Scientist: An exposed loop tyrosine marks this site on the YbjN domain-containing protein from Gimesia. The target sequence is MNAMFSFTVKSDAYQSLKNKARLELYDSVDYAPAVISAVCRALYESGAFEFKLCFGDGEDILLPIDCELSIFLEQLPEVISASKNEHVRSFVIHFFEQGFNFDVLVQKKNGLYRVSFDMRDCDHSVHEGYDIEFSHFESMLQEIAQMFVEISLEVFPKLSENQALIQWRSEVGIQNGNSGE

The starting minibinder, 75 residues long, is RRVTFRYVFEEAEDLAVERGLDPDVFKEFIDRFMEFLAEYGIDVRGGFSPPLNERLDEISDEVSDFLEDFFDRFD

Modelled complex:
């Protein structure tokens, strides 16, 4: 099954990031969007990652790590909350950057999510949208969030103690990366 | 020159690293910046969206003064 969003590792270059001192500044920051943004900017500098939106028709667009990945992750608590609330029948994942100004609309219908796209401020191909199972949507979100946490803690282990990130992980349903073995 | 959240955070990071400021000082910066934004009615609880960058740029002189006022204490 194709994911709606995809976050992947393209190389090991991120393991030797130069700007770890900048991340240390965030040790005590208790505002998750600021911490997430700082990590995403550091990850972007490595060139080791790819984040993309998949239209389900064989076309994808690459999304910048330092902005769109951060915007996506910042929204995850609200997206997951809306997904799990049976009284919420639709929700939106928003992107605002010039050249990446679009919304992904998700509608709950007959045990499936109907995904559609509102592409603004650009002359893009029309994309019909598609249906995705609840479990596949949830797995996609969990996999991206889990990968972000694992990479973040590998690059800067002190983030395991950052209370804002701990709270964010709790809100998205991610544990402290305890894979056991 | 355009004032965005990215510009503000990168400038603050540069100054903090240059002057050897510890994370507790940088937390104070973030907290005061959040208070500053609230005084101008800029609500970032949902993150740092591009429409809010336009709001921030409209008060670019005030943002510059805020950065200067905060970091000049640590020359």

Colleague: That tyrosine is target Tyr31, flanked by Asp30 and touched by the binder's Met34, Val44 and Phe48. All structures and binding changes here are computed, not measured.

Scientist: Could E13M/M34R/L37A/D72A cost the binder some of its predicted grip?

Colleague: Yes, the modelled grip loosens drastically, and no reliable pose emerges. Binder Glu13 originally forms salt bridges with target Arg22 and Arg41 and hydrogen-bonds to Tyr26. Methionine lacks that charge, a plausible cause, though the replacements aren't separated.

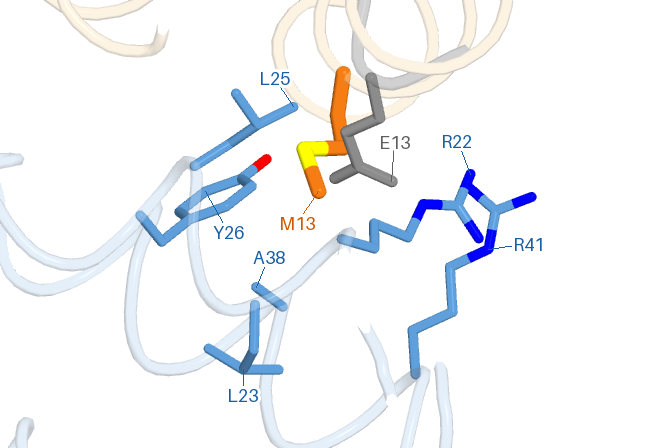
E13M near target Arg22, Tyr26 and Arg41, with the old side chain gray, the new orange and target residues blue. The close-ups each come from a single predicted structure, whose polar contacts are dashed; the text follows the consensus of the predictions, so the two can differ.

Scientist: Any binding benefit from E10Y/M34R/G47R/F48P?

Colleague: Yes, a predicted benefit, making this the incumbent, our best so far. In the first helix, Glu10 only grazes the target, whereas Tyr10 lies against target Ser37 and Arg41 and hydrogen-bonds to the backbone of Ser37 and Asp66. Arg34 pairs with target Asp30. In the loop, Arg47 reaches target Glu74, Gln75 and Glu78, bridging to the last, while Pro48 keeps only phenylalanine's contact with Pro33. The arginines suit their acidic neighbours, but the credit is shared.

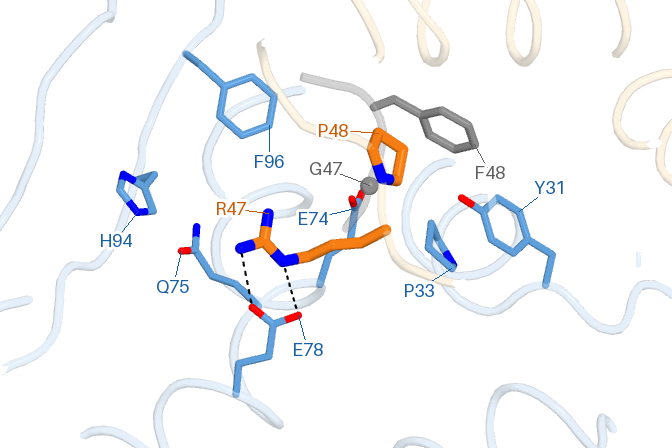
G47R/F48P near target Pro33, Glu74, Gln75 and Glu78.

Scientist: Predict which way R6F/E13V/A16R/D24K shifts affinity.

Colleague: Downward; affinity likely plummets, with no dependable pose. The incumbent's Arg6 bridges to target Glu74 and Glu97, so removing it and Glu13 probably undoes two charged anchors. Arg16 also puts a charge where alanine touches target Leu25.

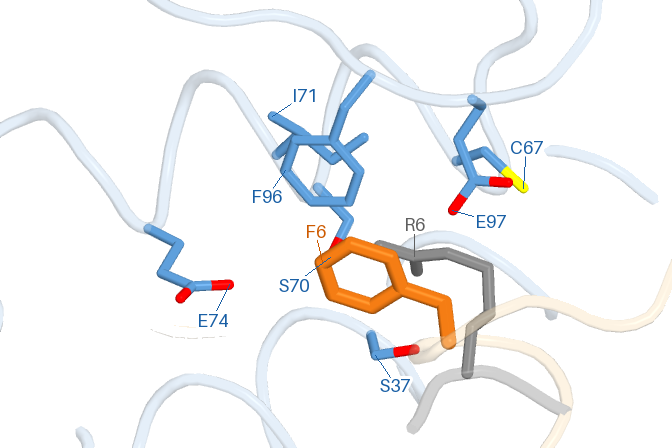
R6F near target Ser70, Glu74 and Glu97.

Scientist: Would you expect E13R/R34Y to destabilise the complex?

Colleague: Yes, it is likely severely destabilised, and the binder sits differently. Arg13 pairs with target Glu78, possibly repelled by the arginines that held glutamate. Tyr34, in the second helix, leaves target Asp30 and Tyr31 for the Phe96 backbone.

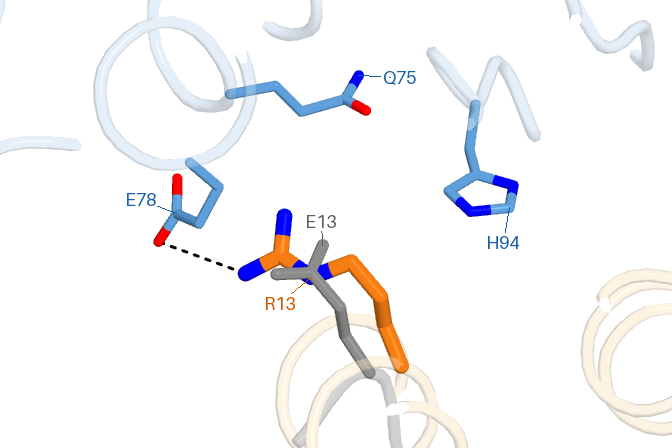
E13R near target Gln75, Glu78 and His94, with the old binder laid onto the new pose.

Scientist: Would you keep the R6F/E13T variant or drop it?

Colleague: Drop it; predicted binding suffers. Phe6 nestles against target Cys67, Ser70 and Ile71, and Thr13 still hydrogen-bonds to Tyr26, but both positions lose their salt bridges. Packing apparently doesn't make up for them.

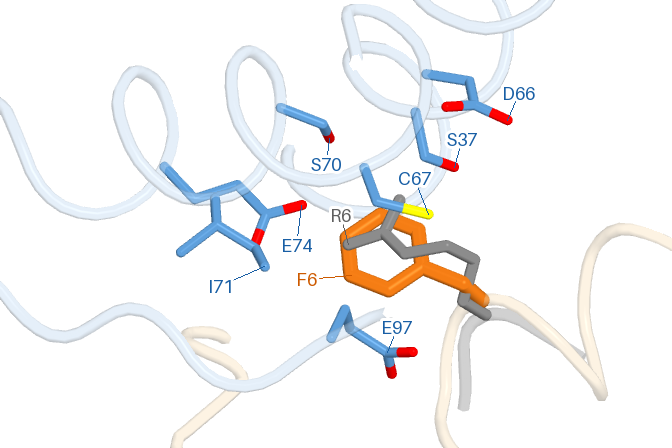
R6F near target Cys67, Ser70, Ile71 and Glu97.

Scientist: Could R2Q/E13V/P23L/R34E loosen the modelled grip?

Colleague: Yes, it is predicted to loosen greatly. Val13 touches target Arg22 and Tyr26 without glutamate's polar bonds. Glu34 loses its hold, perhaps repelled by target Asp30. Leu23 adds contact with target Asp27, and position 2 has no lasting partner either way.

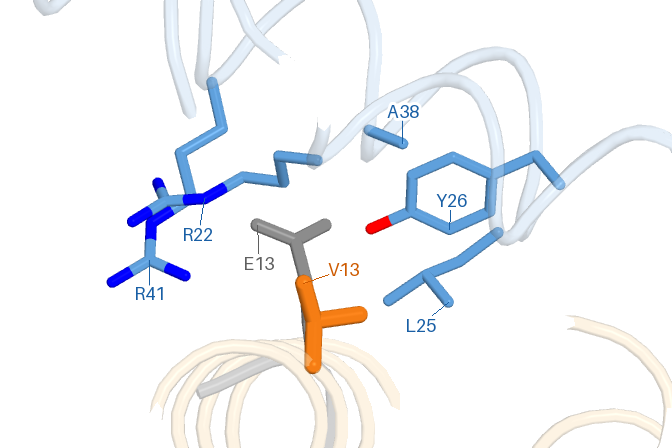
E13V near target Arg22, Tyr26 and Arg41.

Scientist: Does D14L/R34K bring any binding benefit?

Colleague: No real benefit or harm is predicted, so the incumbent stays. Lys34 preserves arginine's contacts with target Asp30 and Tyr31. Leu14 gives up aspartate's bridge to target Arg41, and binder Tyr10 loses its backbone bonds to Ser37 and Asp66, suggesting these are dispensable here.

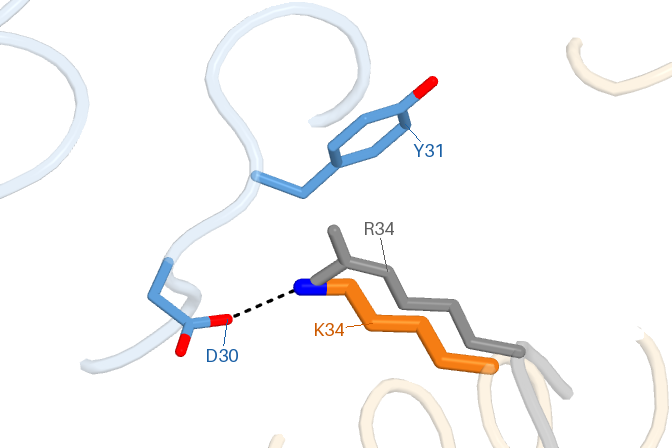
R34K near target Asp30 and Tyr31.

Scientist: In which direction does D31N shift affinity?

Colleague: Downward; affinity likely drops. Binder Asp31 sits near target Asp30, so neutralising it sounds helpful. Yet asparagine scarcely reaches that residue, binder Lys27 loses its bridge to it, and Arg6 loses a bond to the target's Asp66 backbone. Those indirect losses may outweigh any relieved repulsion.

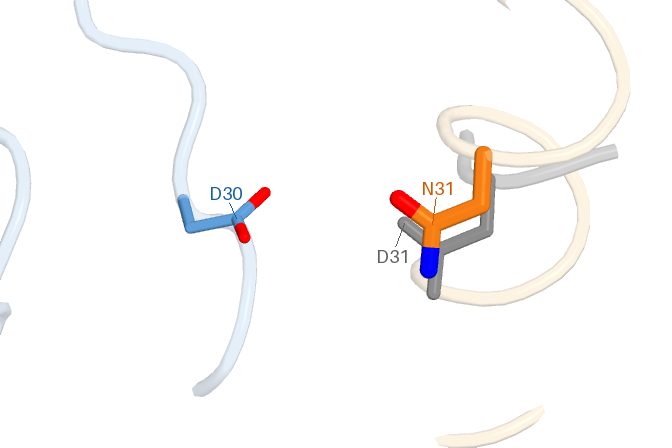
D31N near target Asp30.

Scientist: Would you expect V44L to destabilise the complex?

Colleague: No, it is likely stabilised, and this becomes the incumbent. Both loop side chains rest on target Tyr31; the longer leucine may cover the ring better. Binder Arg6 gains packing on target Glu97, though Arg34 leaves Tyr31, so the contacts don't fully explain the gain.

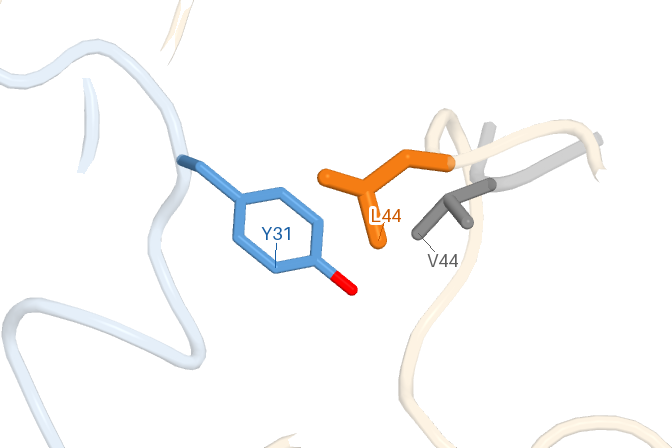
V44L near target Tyr31.

Scientist: Keep Y10E/A16K, or drop it?

Colleague: Drop it; predicted binding suffers badly. Glu10 still touches target Arg41, but loses tyrosine's hold on Ser37 and brings negative charge near Asp66. Lys16 abandons target Leu25, and binder Glu13 loses packing on Arg22 and Tyr26. Either replacement could be responsible.

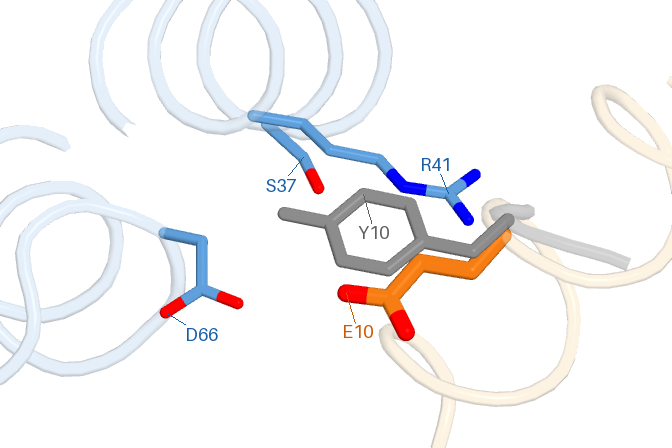
Y10E near target Ser37, Arg41 and Asp66.

Scientist: Could R6F/F9L/Y10T/I30T cost some predicted grip?

Colleague: Yes, much of the modelled grip goes. Phe6 again trades polar bonds for packing, and Thr10 seems too short to replace tyrosine, only brushing target Arg22 and Arg41. Leu9 keeps target Ala34 but loses Tyr31, while Thr30 still meets Val29.

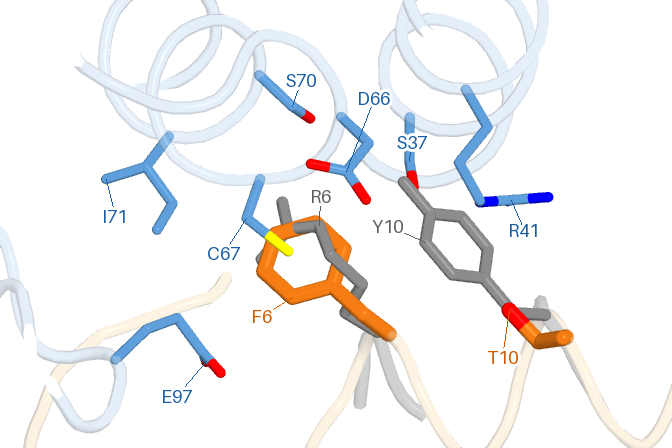
R6F/Y10T near target Ser37, Arg41, Asp66 and Glu97.

Scientist: Any benefit from A16V/L44A/R47A/S49T?

Colleague: None. It's a large predicted liability. Ala44 swaps packing on target Tyr31 for a backbone hydrogen bond, and Ala47 retains Glu74 but loses Gln75 and the Glu78 bridge. Shortening these loop side chains probably hurts. Val16 still touches target Leu25, while Thr49 loses serine's faint contact with Phe96.

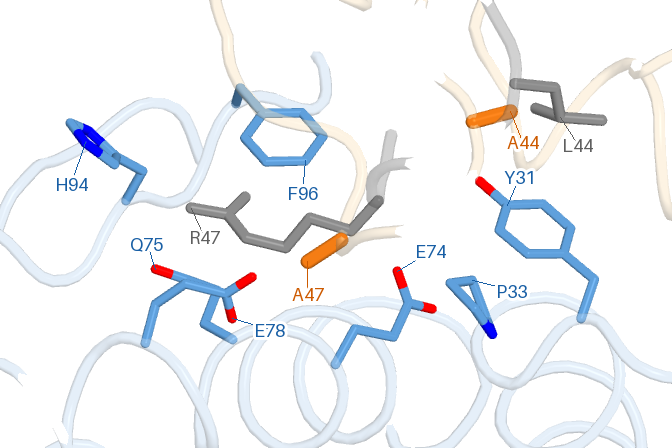
L44A/R47A near target Tyr31, Glu74, Gln75 and Glu78.

Scientist: Predict how E13D/A16V/S49I/P50N shifts affinity.

Colleague: Downward; affinity likely falls, and the pose shifts. Asp13 and Val16 keep their predecessors' partners. Ile49 gains target Pro33, Glu74 and Gln75, while Asn50 exchanges Phe96 for Gln75 and His94. Binder Arg6 loses its bridge to target Glu74, so the new contacts may come at an anchor's expense.

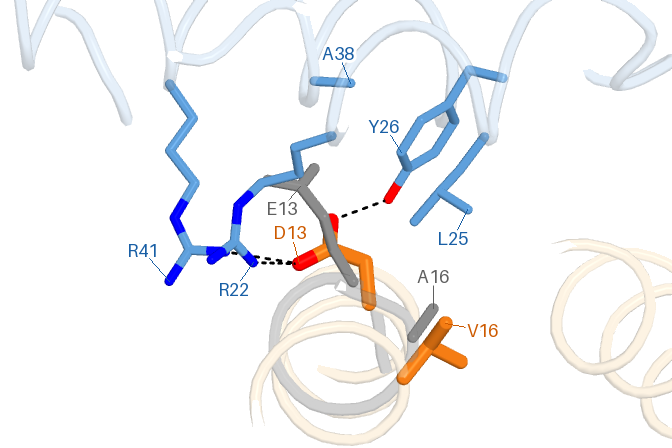
E13D/A16V near target Arg22, Leu25, Tyr26 and Arg41.

Scientist: Would you expect F9L/P50R to destabilise the complex?

Colleague: No, it is likely stabilised, giving a new incumbent. In the third helix, Pro50 simply leans on target Phe96. Arg50 keeps that contact, bridges to Asp103, and hydrogen-bonds to Asn101 and the Phe95 and Phe102 backbone, despite nearby Arg120. Leu9 exchanges target Tyr31 for Tyr26, retaining Ala34, and binder Arg34 loses its Asp30 bridge. Arginine's reach may explain the gain, but it isn't isolated.

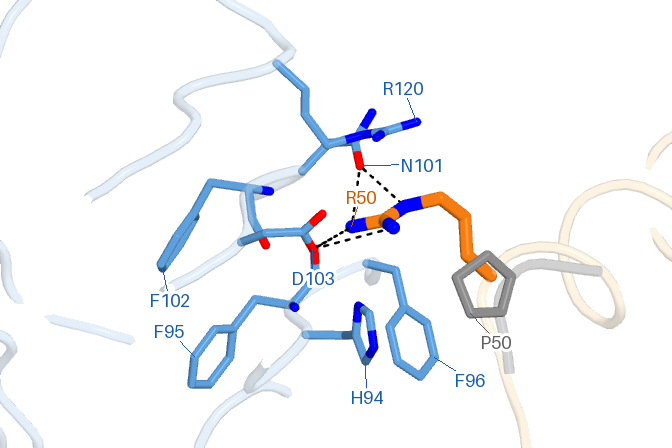
P50R near target Phe95, Phe96, Asn101, Phe102, Asp103 and Arg120.

Scientist: Would you keep R6K/E13W?

Colleague: Drop it; predicted binding suffers. Lys6 retains the bonds to target Ser37, Ser70 and Glu74, but not the Glu97 bridge. Trp13 spreads over target Arg22, Leu23, Tyr26 and Ala38 without salt bridges, and nearby binder Leu9 and Ala16 lose contacts. Bulk seems a poor substitute for matched charge.

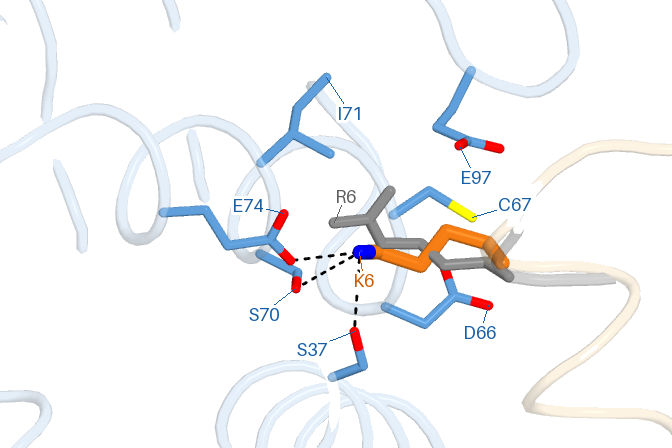
R6K near target Ser37, Ser70, Glu74 and Glu97.

Scientist: Could F5Y weaken the modelled grip?

Colleague: No, the predicted grip stays about as before, and the incumbent stands. In the first helix, Phe5 touches target Tyr31, Pro33 and Ala34; tyrosine keeps only Tyr31. Its hydroxyl finds no target partner, and the lost packing apparently matters little.

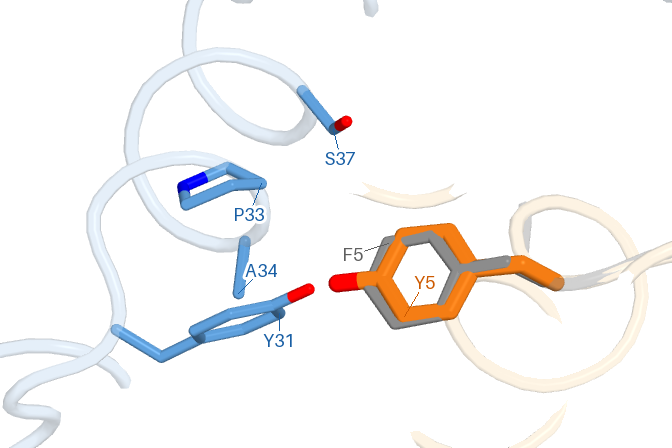
F5Y near target Tyr31, Pro33 and Ala34.

Scientist: Which design comes out best overall?

Colleague: The one carrying F9L/E10Y/M34R/V44L/G47R/F48P/P50R, predicted to bind far better than the start, with a confidently modelled interface. Its sequence is RRVTFRYVLYEAEDLAVERGLDPDVFKEFIDRFREFLAEYGIDLRGRPSRPLNERLDEISDEVSDFLEDFFDRFD

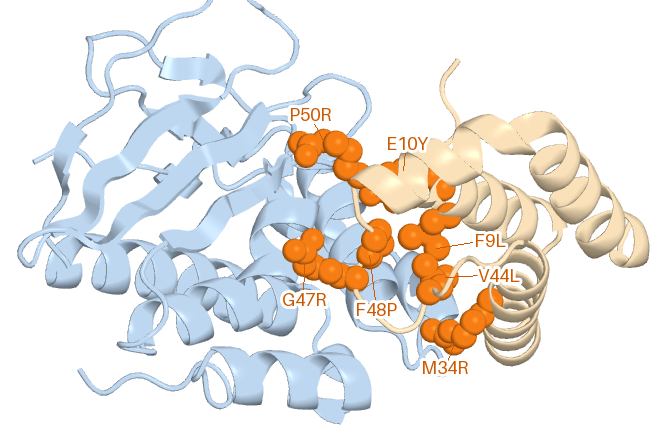
The final complex, with the target pale blue, the binder pale orange and side chains that differ from the start as orange spheres.

Scientist: So what does this target want from a binder?

Colleague: The predictions favor matched charges around a hydrophobic centre. On the binder, that means glutamate at 13 for target Arg22 and Arg41, and arginines at 6 for Glu74 and Glu97, at 47 for Glu78, and at 50 for Asp103 and the nearby backbone. They also favor tyrosine at 10 against target Ser37 and Arg41, leucine at 44 on Tyr31, and a small nonpolar residue at 16 beside Leu25. Position 5 tolerates phenylalanine or tyrosine, and 34 arginine or lysine.

They disfavor removing the charge at 6 or 13, putting a positive charge at 16, shrinking 10, 44 or 47, and swapping Asp31 for asparagine. Most of this is inferred from grouped replacements; only the preferences at 31 and 44, and the tolerance at 5, rest on single changes.